Editing a nanobody against a Hymenobacter DUF3168 protein

The target is a DUF3168 domain-containing protein from Hymenobacter.

Target sequence: MAPGELLYAALQANPQTAALLGGRIRPNQLEAGAALPAVVYQLVNQQPSARTRRACTLSDEARLQLTVYAAGYAQMSTVALAVRKALADTSFSFDSEGDQYDEAGQIGGRRQDYTIRIPSPL

Starting nanobody, numbered sequentially like the target: QVQLQESGGGLVQAGGSLRLSCAGSGRTFSEYVVAWFRQAPGKEREFVSSISSDGSDAVYRDSVKGRFTIARDNAANAVYLQMNSLKPEDTAVYYCAAVSYYSPNVYWGQGTQVTVSS

This is the structural model for those sequences.
């Protein structure tokens, strides 16, 4: 299962994030006029995490960034914390977070970085 | 802070309809997002639908979209789930939950049983 599908499933399994976000968990970019709050994610990097002597890989390590967009800073902070809590009991490892401005959507958001190990697709 | 009570469950034939109600207590009920979840025996609880605090934005899981409609009446401190075209796979205990945009608390009702016979 791809990292974005795993993210979607984890957030749908948690009552708080499911209720607040619904299906508003989308790849790449926030569409103009999108309903809030929403999560936008992207796969930043995927690489082998373990190799055998013959350079075969058993798993990949994927780095996924997501950004929480919301109607105001307080809502953004609450939803971002809920997302982090929802992922804490999953295979996603929290790396960092910070506030960012999405120039394309002209909107501020809170970006969170996660790492997850997944079976090699090969 | 908020107490919720579901009602309207029961036994219904496939293709039938039920309307669930979630009655909220407390002066702040209108400030919460309200969501419906369901849990069938031996399965994990799953999201069904949610509605924003002012009622302007409703979300549905894909399998119920077009069959279920969520609505709220803040003057009555109530949220409703109209369930049409019911299928046996809709059989579950249905829970309402109140969720805040501004605090981590989730408040749950006790649940109401919906049974859809074929």
């Amino acid at each position: 299962m791809a990292p974005g599908e795993l993210l979607y499933a984890a957030l749908q399994a948690n009552p708080q994030t499911a209720a607040l976000l619904g299906g508003r968990i989308r790849p790449n970019q926030l569409e103009a006029g999108a309903a809030l709050p929403a999560v936008v994610y992207q796969l930043v990097n995927q690489q082998p995490s373990a190799r055998t002597r013959r350079a075969c890989t058993l798993s990949d390590e994927a780095r996924l960034q997501l950004t929480v967009y919301a109607a105001g800073y307080a809502q953004m902070s609450t939803v971002a914390l809920a997302v982090r809590k929802a992922l804490a009991d999953t295979s996603f490892s929290f790396d960092s977070e910070g506030d960012q401005y999405d120039e394309a959507g002209q909107i501020g958001g809170r970006r969170q970085d996660y790492t997850i190990r997944i079976p090699s697709p090969l | 802070q908020v107490q919720l009570q579901e009602s309207g469950g029961g036994l219904v034939q496939a293709g039938g309809s039920l309307r669930l109600s979630c009655a909220g207590s407390g002066r702040t009920f209108s400030e919460y997002v309200v969501a419906w979840f369901r849990q069938a025996p031996g399965k994990e609880r799953e999201f069904v639908s949610s509605i924003s605090s002012d009622g302007s934005d409703a979300v549905y899981r894909d399998s119920v979209k077009g069959r279920f409609t969520i609505a709220r009446d803040n003057a009555a401190n109530a949220v409703y789930l109209q369930m049409n075209s019911l299928k046996p796979e809709d059989t579950a205990v249905y829970y309402c939950a109140a969720v805040s945009y501004y605090s981590p608390n989730v408040y749950w009702g006790q649940g109401t049983q919906v049974t859809v016979s074929s």

All structures and outcomes here are computed, not measured, and may not reflect real binding.

1. The variant is V99M in the binder's CDR3, where valine rests against the target's helical residues Q16, A19 and L20. Following V99M, the complex is predicted to be far less stable. No reliable pose emerges, so the new contacts are unknown. The likely reason is shape: a long, flexible methionine may not fit where a compact, β-branched side chain sits. The starting sequence remains the working design.

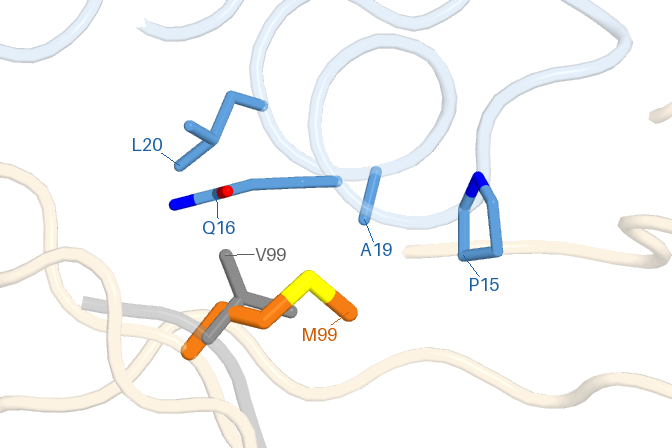
V99M beside target P15, Q16, A19 and L20, with the old side chain in gray, the new one in orange and target residues in blue. Here and below, any dashes link polar atoms that lie close in one sampled model; the discussion ignores those that don't recur across predictions.

2. V99L and S103T come together in CDR3. Binder V99 touches target Q16, A19 and L20, while the backbone of binder S103 hydrogen-bonds to Q16. The pair weakens predicted binding, and the pose is uncertain. Leucine branches farther from the backbone than valine and may fit poorly, but threonine's added methyl could also be responsible. Neither edit is kept.

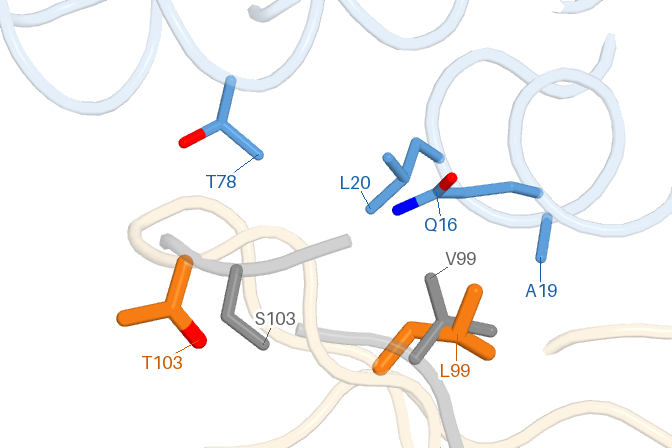
V99L and S103T with target Q16, A19, L20 and T78.

3. Y102K replaces a CDR3 tyrosine that lies against the target's helical A74 and Q75. The predicted verdict is a loss. The variant has no dependable pose. A flat aromatic ring plausibly covers this uncharged patch better than a flexible, positively charged lysine, and Y102 stays.

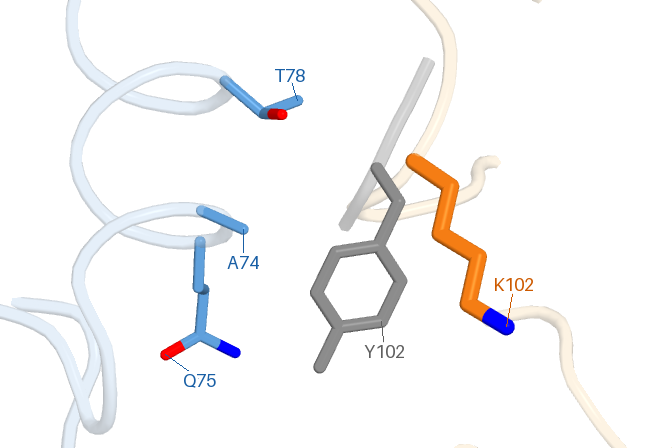
Y102K near target A74, Q75 and T78.

4. P104L changes a CDR3 proline that only grazes target Q16 and K85. If P104L is introduced, binding is expected to improve. Leucine contacts target Q16, L81, A82 and K85, and its backbone hydrogen-bonds to Q16. The longer hydrophobic side chain probably fills space that proline leaves open, and removing the ring may also free the backbone. The working design now carries L104.

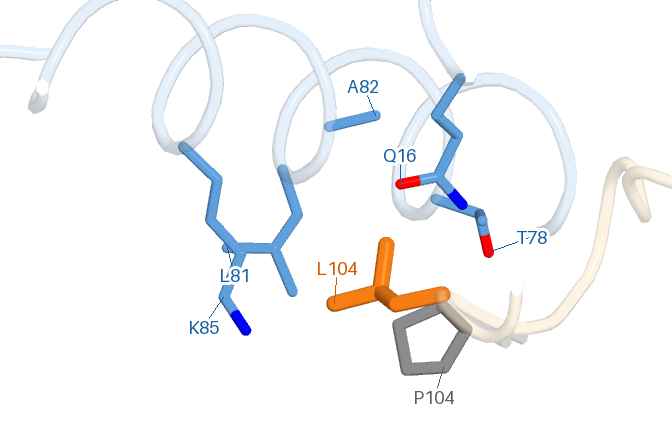
P104L among target Q16, T78, L81, A82 and K85.

5. A58T in CDR2 is paired with S103G in CDR3. Binder A58 has no consistent contact with the target, and S103 now only brushes target Q16 and T78. Together the edits make the nanobody bind worse in the prediction. T58 still makes no lasting contact. G103 forms a backbone hydrogen bond to Q16, but binder L104 loses its packing against that residue. Glycine may loosen the loop, though its effect cannot be separated from that of T58. Both edits are dropped.

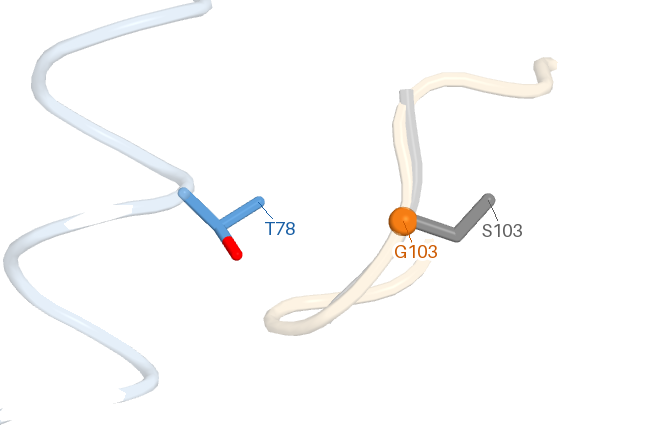
S103G next to target T78.

6. V33F alters a CDR1 valine in contact with target A19. Following V33F, the modelled complex is much less stable, and no trustworthy pose is found. A phenyl ring is probably too bulky for a position so close to the target helix. The working design keeps V33.

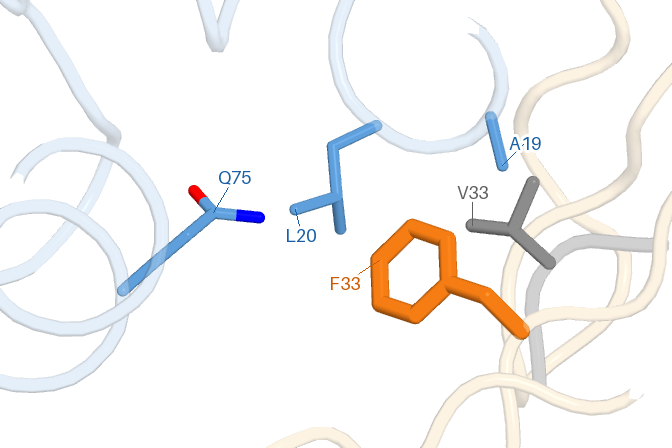
V33F with target A19, L20 and Q75.

7. V59I in CDR2 accompanies L104M in CDR3. Binder V59 touches G22 in a target loop. Binder L104 meets target Q16, L81, A82 and K85, with a backbone hydrogen bond to Q16. The pair improves predicted binding. I59 reaches target L21 and R24 as well as G22, while M104 retains Q16, A82 and K85 but gives up L81 and the hydrogen bond. Binder F47 and S50 take over from binder V33 and A35 in packing against target A19, and binder Y102 leaves target Q75. Wider coverage of the loop may help, but this variant alone cannot assign the credit. Both edits enter the working design.

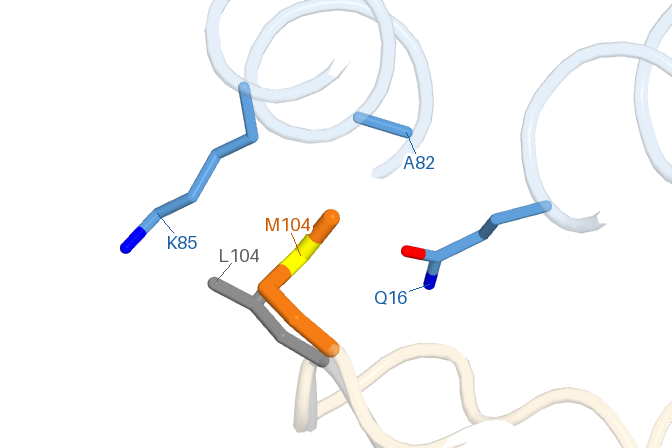
L104M with target Q16, A82 and K85, the old binder laid onto the new pose.

8. The binder edits are A35Y in CDR1 and M104T in CDR3. The alanine lightly touches target A19, and the methionine lies against target Q16, A82 and K85. The computed verdict is a large loss, with no credible pose. Tyrosine could crowd the target helix, and the short, polar threonine could leave the methionine's patch uncovered. Either or both may be responsible, and neither is carried forward.

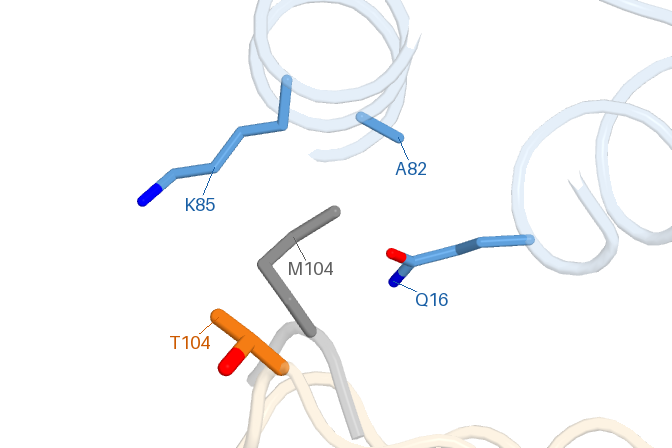
M104T with target Q16, A82 and K85, the variant laid onto the earlier design's pose.

9. V33I edits the CDR1 valine, which in the current working design contacts target L20. If V33I is introduced, binding is expected to stay about the same. Isoleucine touches the same L20. The position seems to have room for one extra carbon, though not for a phenyl ring, and to gain nothing from it. V33 stays.

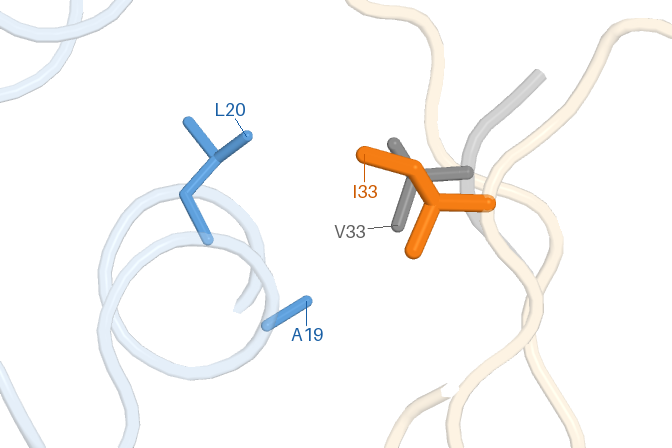
V33I beside target A19 and L20.

10. I59V restores the original CDR2 valine while leaving M104 in place. The isoleucine spans target L21, G22 and R24. This edit makes the nanobody a worse predicted binder. Valine reaches only G22. Binder F47 and S50 lose their contacts with target A19, including a hydrogen bond from S50 to its backbone. Binder V33, Y102 and V106 regain target A19, Q75 and Q16 respectively, evidently without making up the difference. The reversal suggests that the larger side chain at 59 contributes in its own right, and I59 is retained.

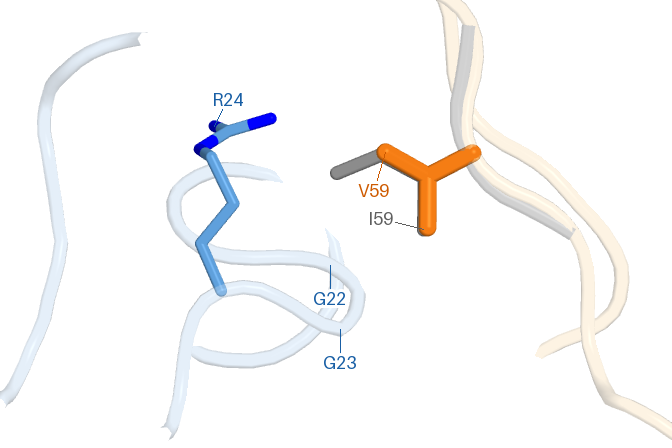
I59V with target G22, G23 and R24, the old binder laid onto the new pose.

11. S100R replaces a CDR3 serine at the fringe of target Q16. Following S100R, the complex is predicted to be about equally stable. Arginine also just skims Q16. Elsewhere, binder A35 settles against target A19 and binder Y101 hydrogen-bonds to target Q75, with no clear benefit. Side chain 100 probably points mostly into solvent, where size and charge matter little. The working design is unchanged.

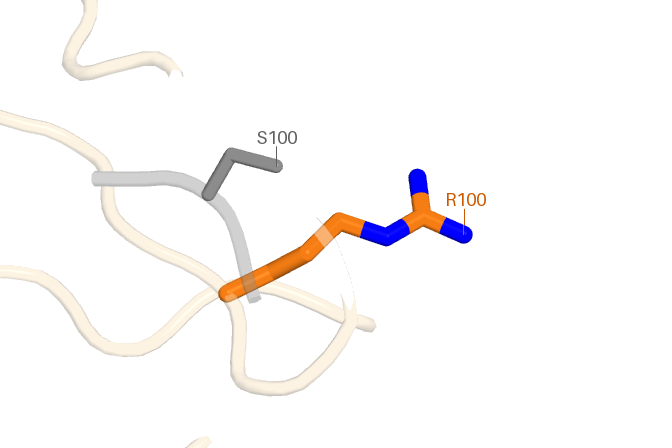
S100R, with no target residue close enough to be drawn.

12. D57R reverses the charge of a CDR2 aspartate that forms a salt bridge with R24 in the target loop. D57R weakens binding in the prediction. The arginine touches target A35 and hydrogen-bonds to the backbone of target L36, but it also sits close to the positive R24. Exchanging attraction for repulsion likely costs more than those contacts return. D57 stays.

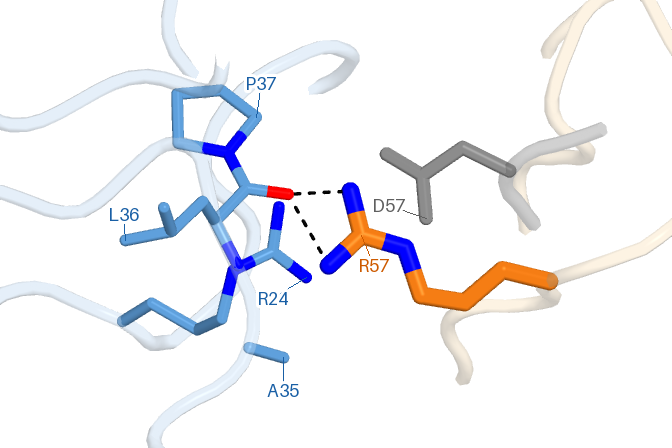
D57R near target R24, A35, L36 and P37.

13. I59V is combined with M104A. Binder I59 covers target L21, G22 and R24, and binder M104 covers target Q16, A82 and K85. The predicted verdict is a heavy loss. V59 holds only G22, and A104 makes just faint contact with Q16 and K85. Binder V33 and A35 pick up target A19 as binder F47 releases it, and binder Y102 regains target Q75. The drop exceeds that of I59V alone, which suggests that shortening side chain 104 adds a cost by uncovering the helical surface around target A82. Neither edit is kept.

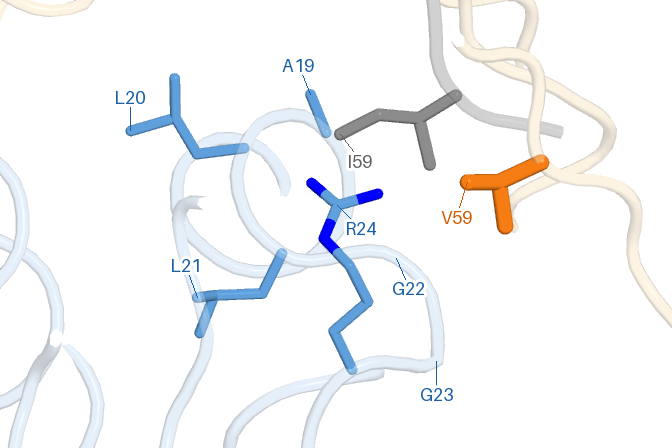
I59V with target A19, L20, L21, G22, G23 and R24.

14. Y101S removes a CDR3 ring that currently leans on target L20. If Y101S is introduced, predicted binding stays roughly level. Serine loses L20 and comes only marginally into contact with target T78. The contacts do not explain why this costs so little, but the ring appears dispensable in this design. The working design retains Y101.

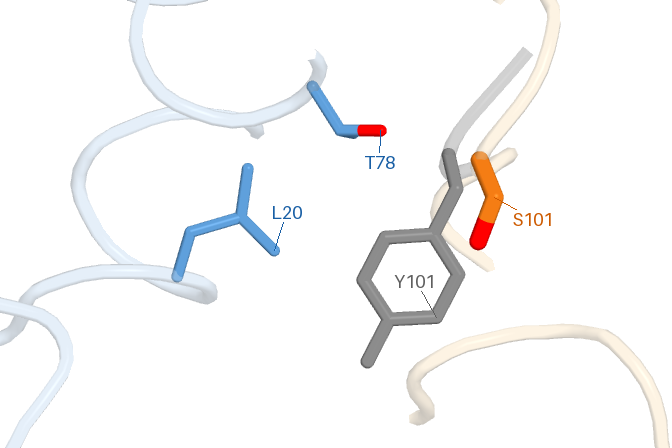
Y101S with target L20 and T78.

15. V99I changes the CDR3 valine, now resting on target Q16 and A19. With this edit the nanobody is expected to bind much as before. Isoleucine keeps Q16 but loses A19. The backbone hydrogen bond to Q16 passes from binder S103 to M104, and binder V106 gains contact with Q16. Isoleucine shares valine's β-branching, which may explain why it is tolerated when the methionine and leucine variants are not. V99 stays.

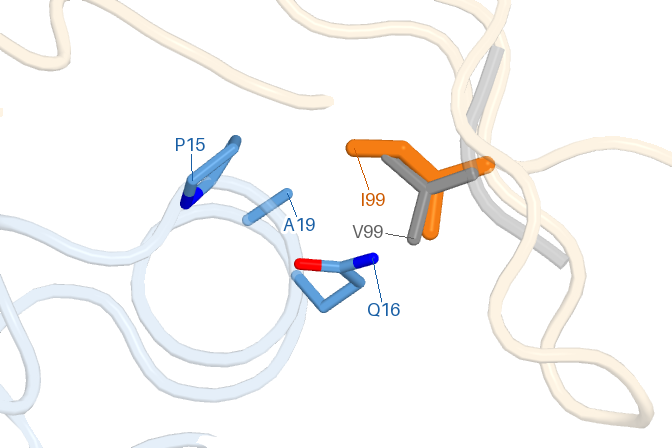
V99I beside target P15, Q16 and A19.

16. I59F puts an aromatic ring in CDR2, where isoleucine contacts target L21, G22 and R24. Following I59F, the complex is predicted to be more stable. Phenylalanine lies over target G22 and G23 and gives up L21 and R24. Binder V33 and A35 return to target A19, and binder Y102 to target Q75, while binder F47 and S50 lose A19, including the S50 hydrogen bond. Glycines leave the backbone exposed, so a broad ring can plausibly lie closer against this loop than a branched chain can. F59 joins the working design.

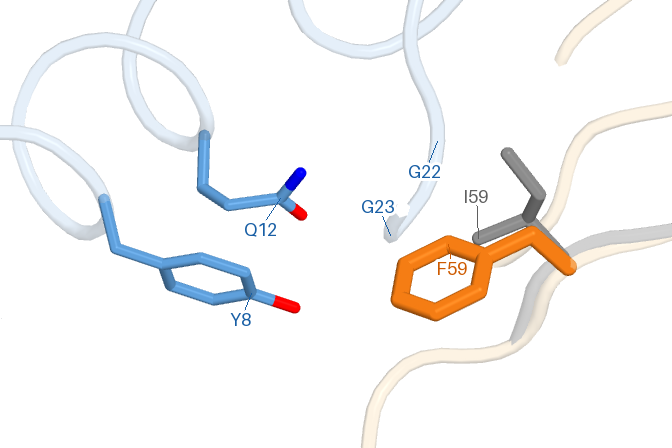
I59F with target Y8, Q12, G22 and G23, the old binder laid onto the new pose.

The best design overall comes from variant 16 and differs from the start by V59F and P104M. It is predicted to bind far better than the starting nanobody, with a confidently modelled interface.

Final sequence: QVQLQESGGGLVQAGGSLRLSCAGSGRTFSEYVVAWFRQAPGKEREFVSSISSDGSDAFYRDSVKGRFTIARDNAANAVYLQMNSLKPEDTAVYYCAAVSYYSMNVYWGQGTQVTVSS

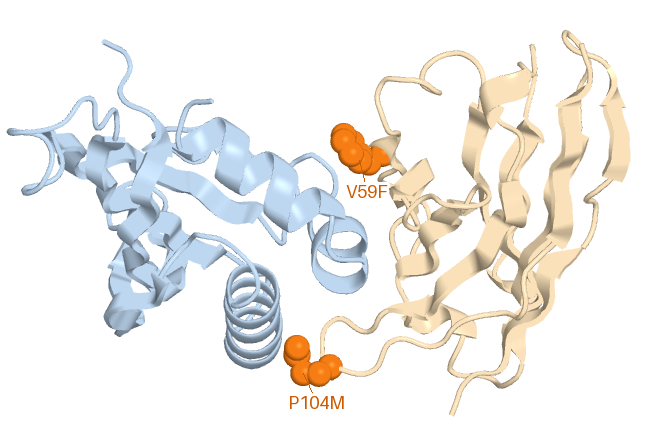
The whole final complex, with the target in pale blue, the binder in pale orange and the side chains that differ from the start as orange spheres.

For this target, the predictions favor compact side chains facing the helix that carries Q16, A19 and L20. Valine or isoleucine suits binder positions 33 and 99, whereas phenylalanine at 33 and methionine at 99 are best avoided. Binder A35 also meets this helix, and its replacement by tyrosine is tested only alongside another edit. Framework F37 and W108 against target P15, and F47 against target A18, provide further aromatic contacts, though none is varied.

On either side of that center, the predictions favor larger hydrophobic side chains. At binder 59, phenylalanine over target G22 and G23 does better than isoleucine, which does better than valine. At binder 104, leucine or methionine reaches target Q16, L81 and A82, while the variants with proline, alanine or threonine fare worse. Binder 57 is best kept acidic opposite target R24, and binder 102 does better as tyrosine than as lysine against target A74 and Q75. Positions 100 and 101 tolerate the changes tried and appear to matter less.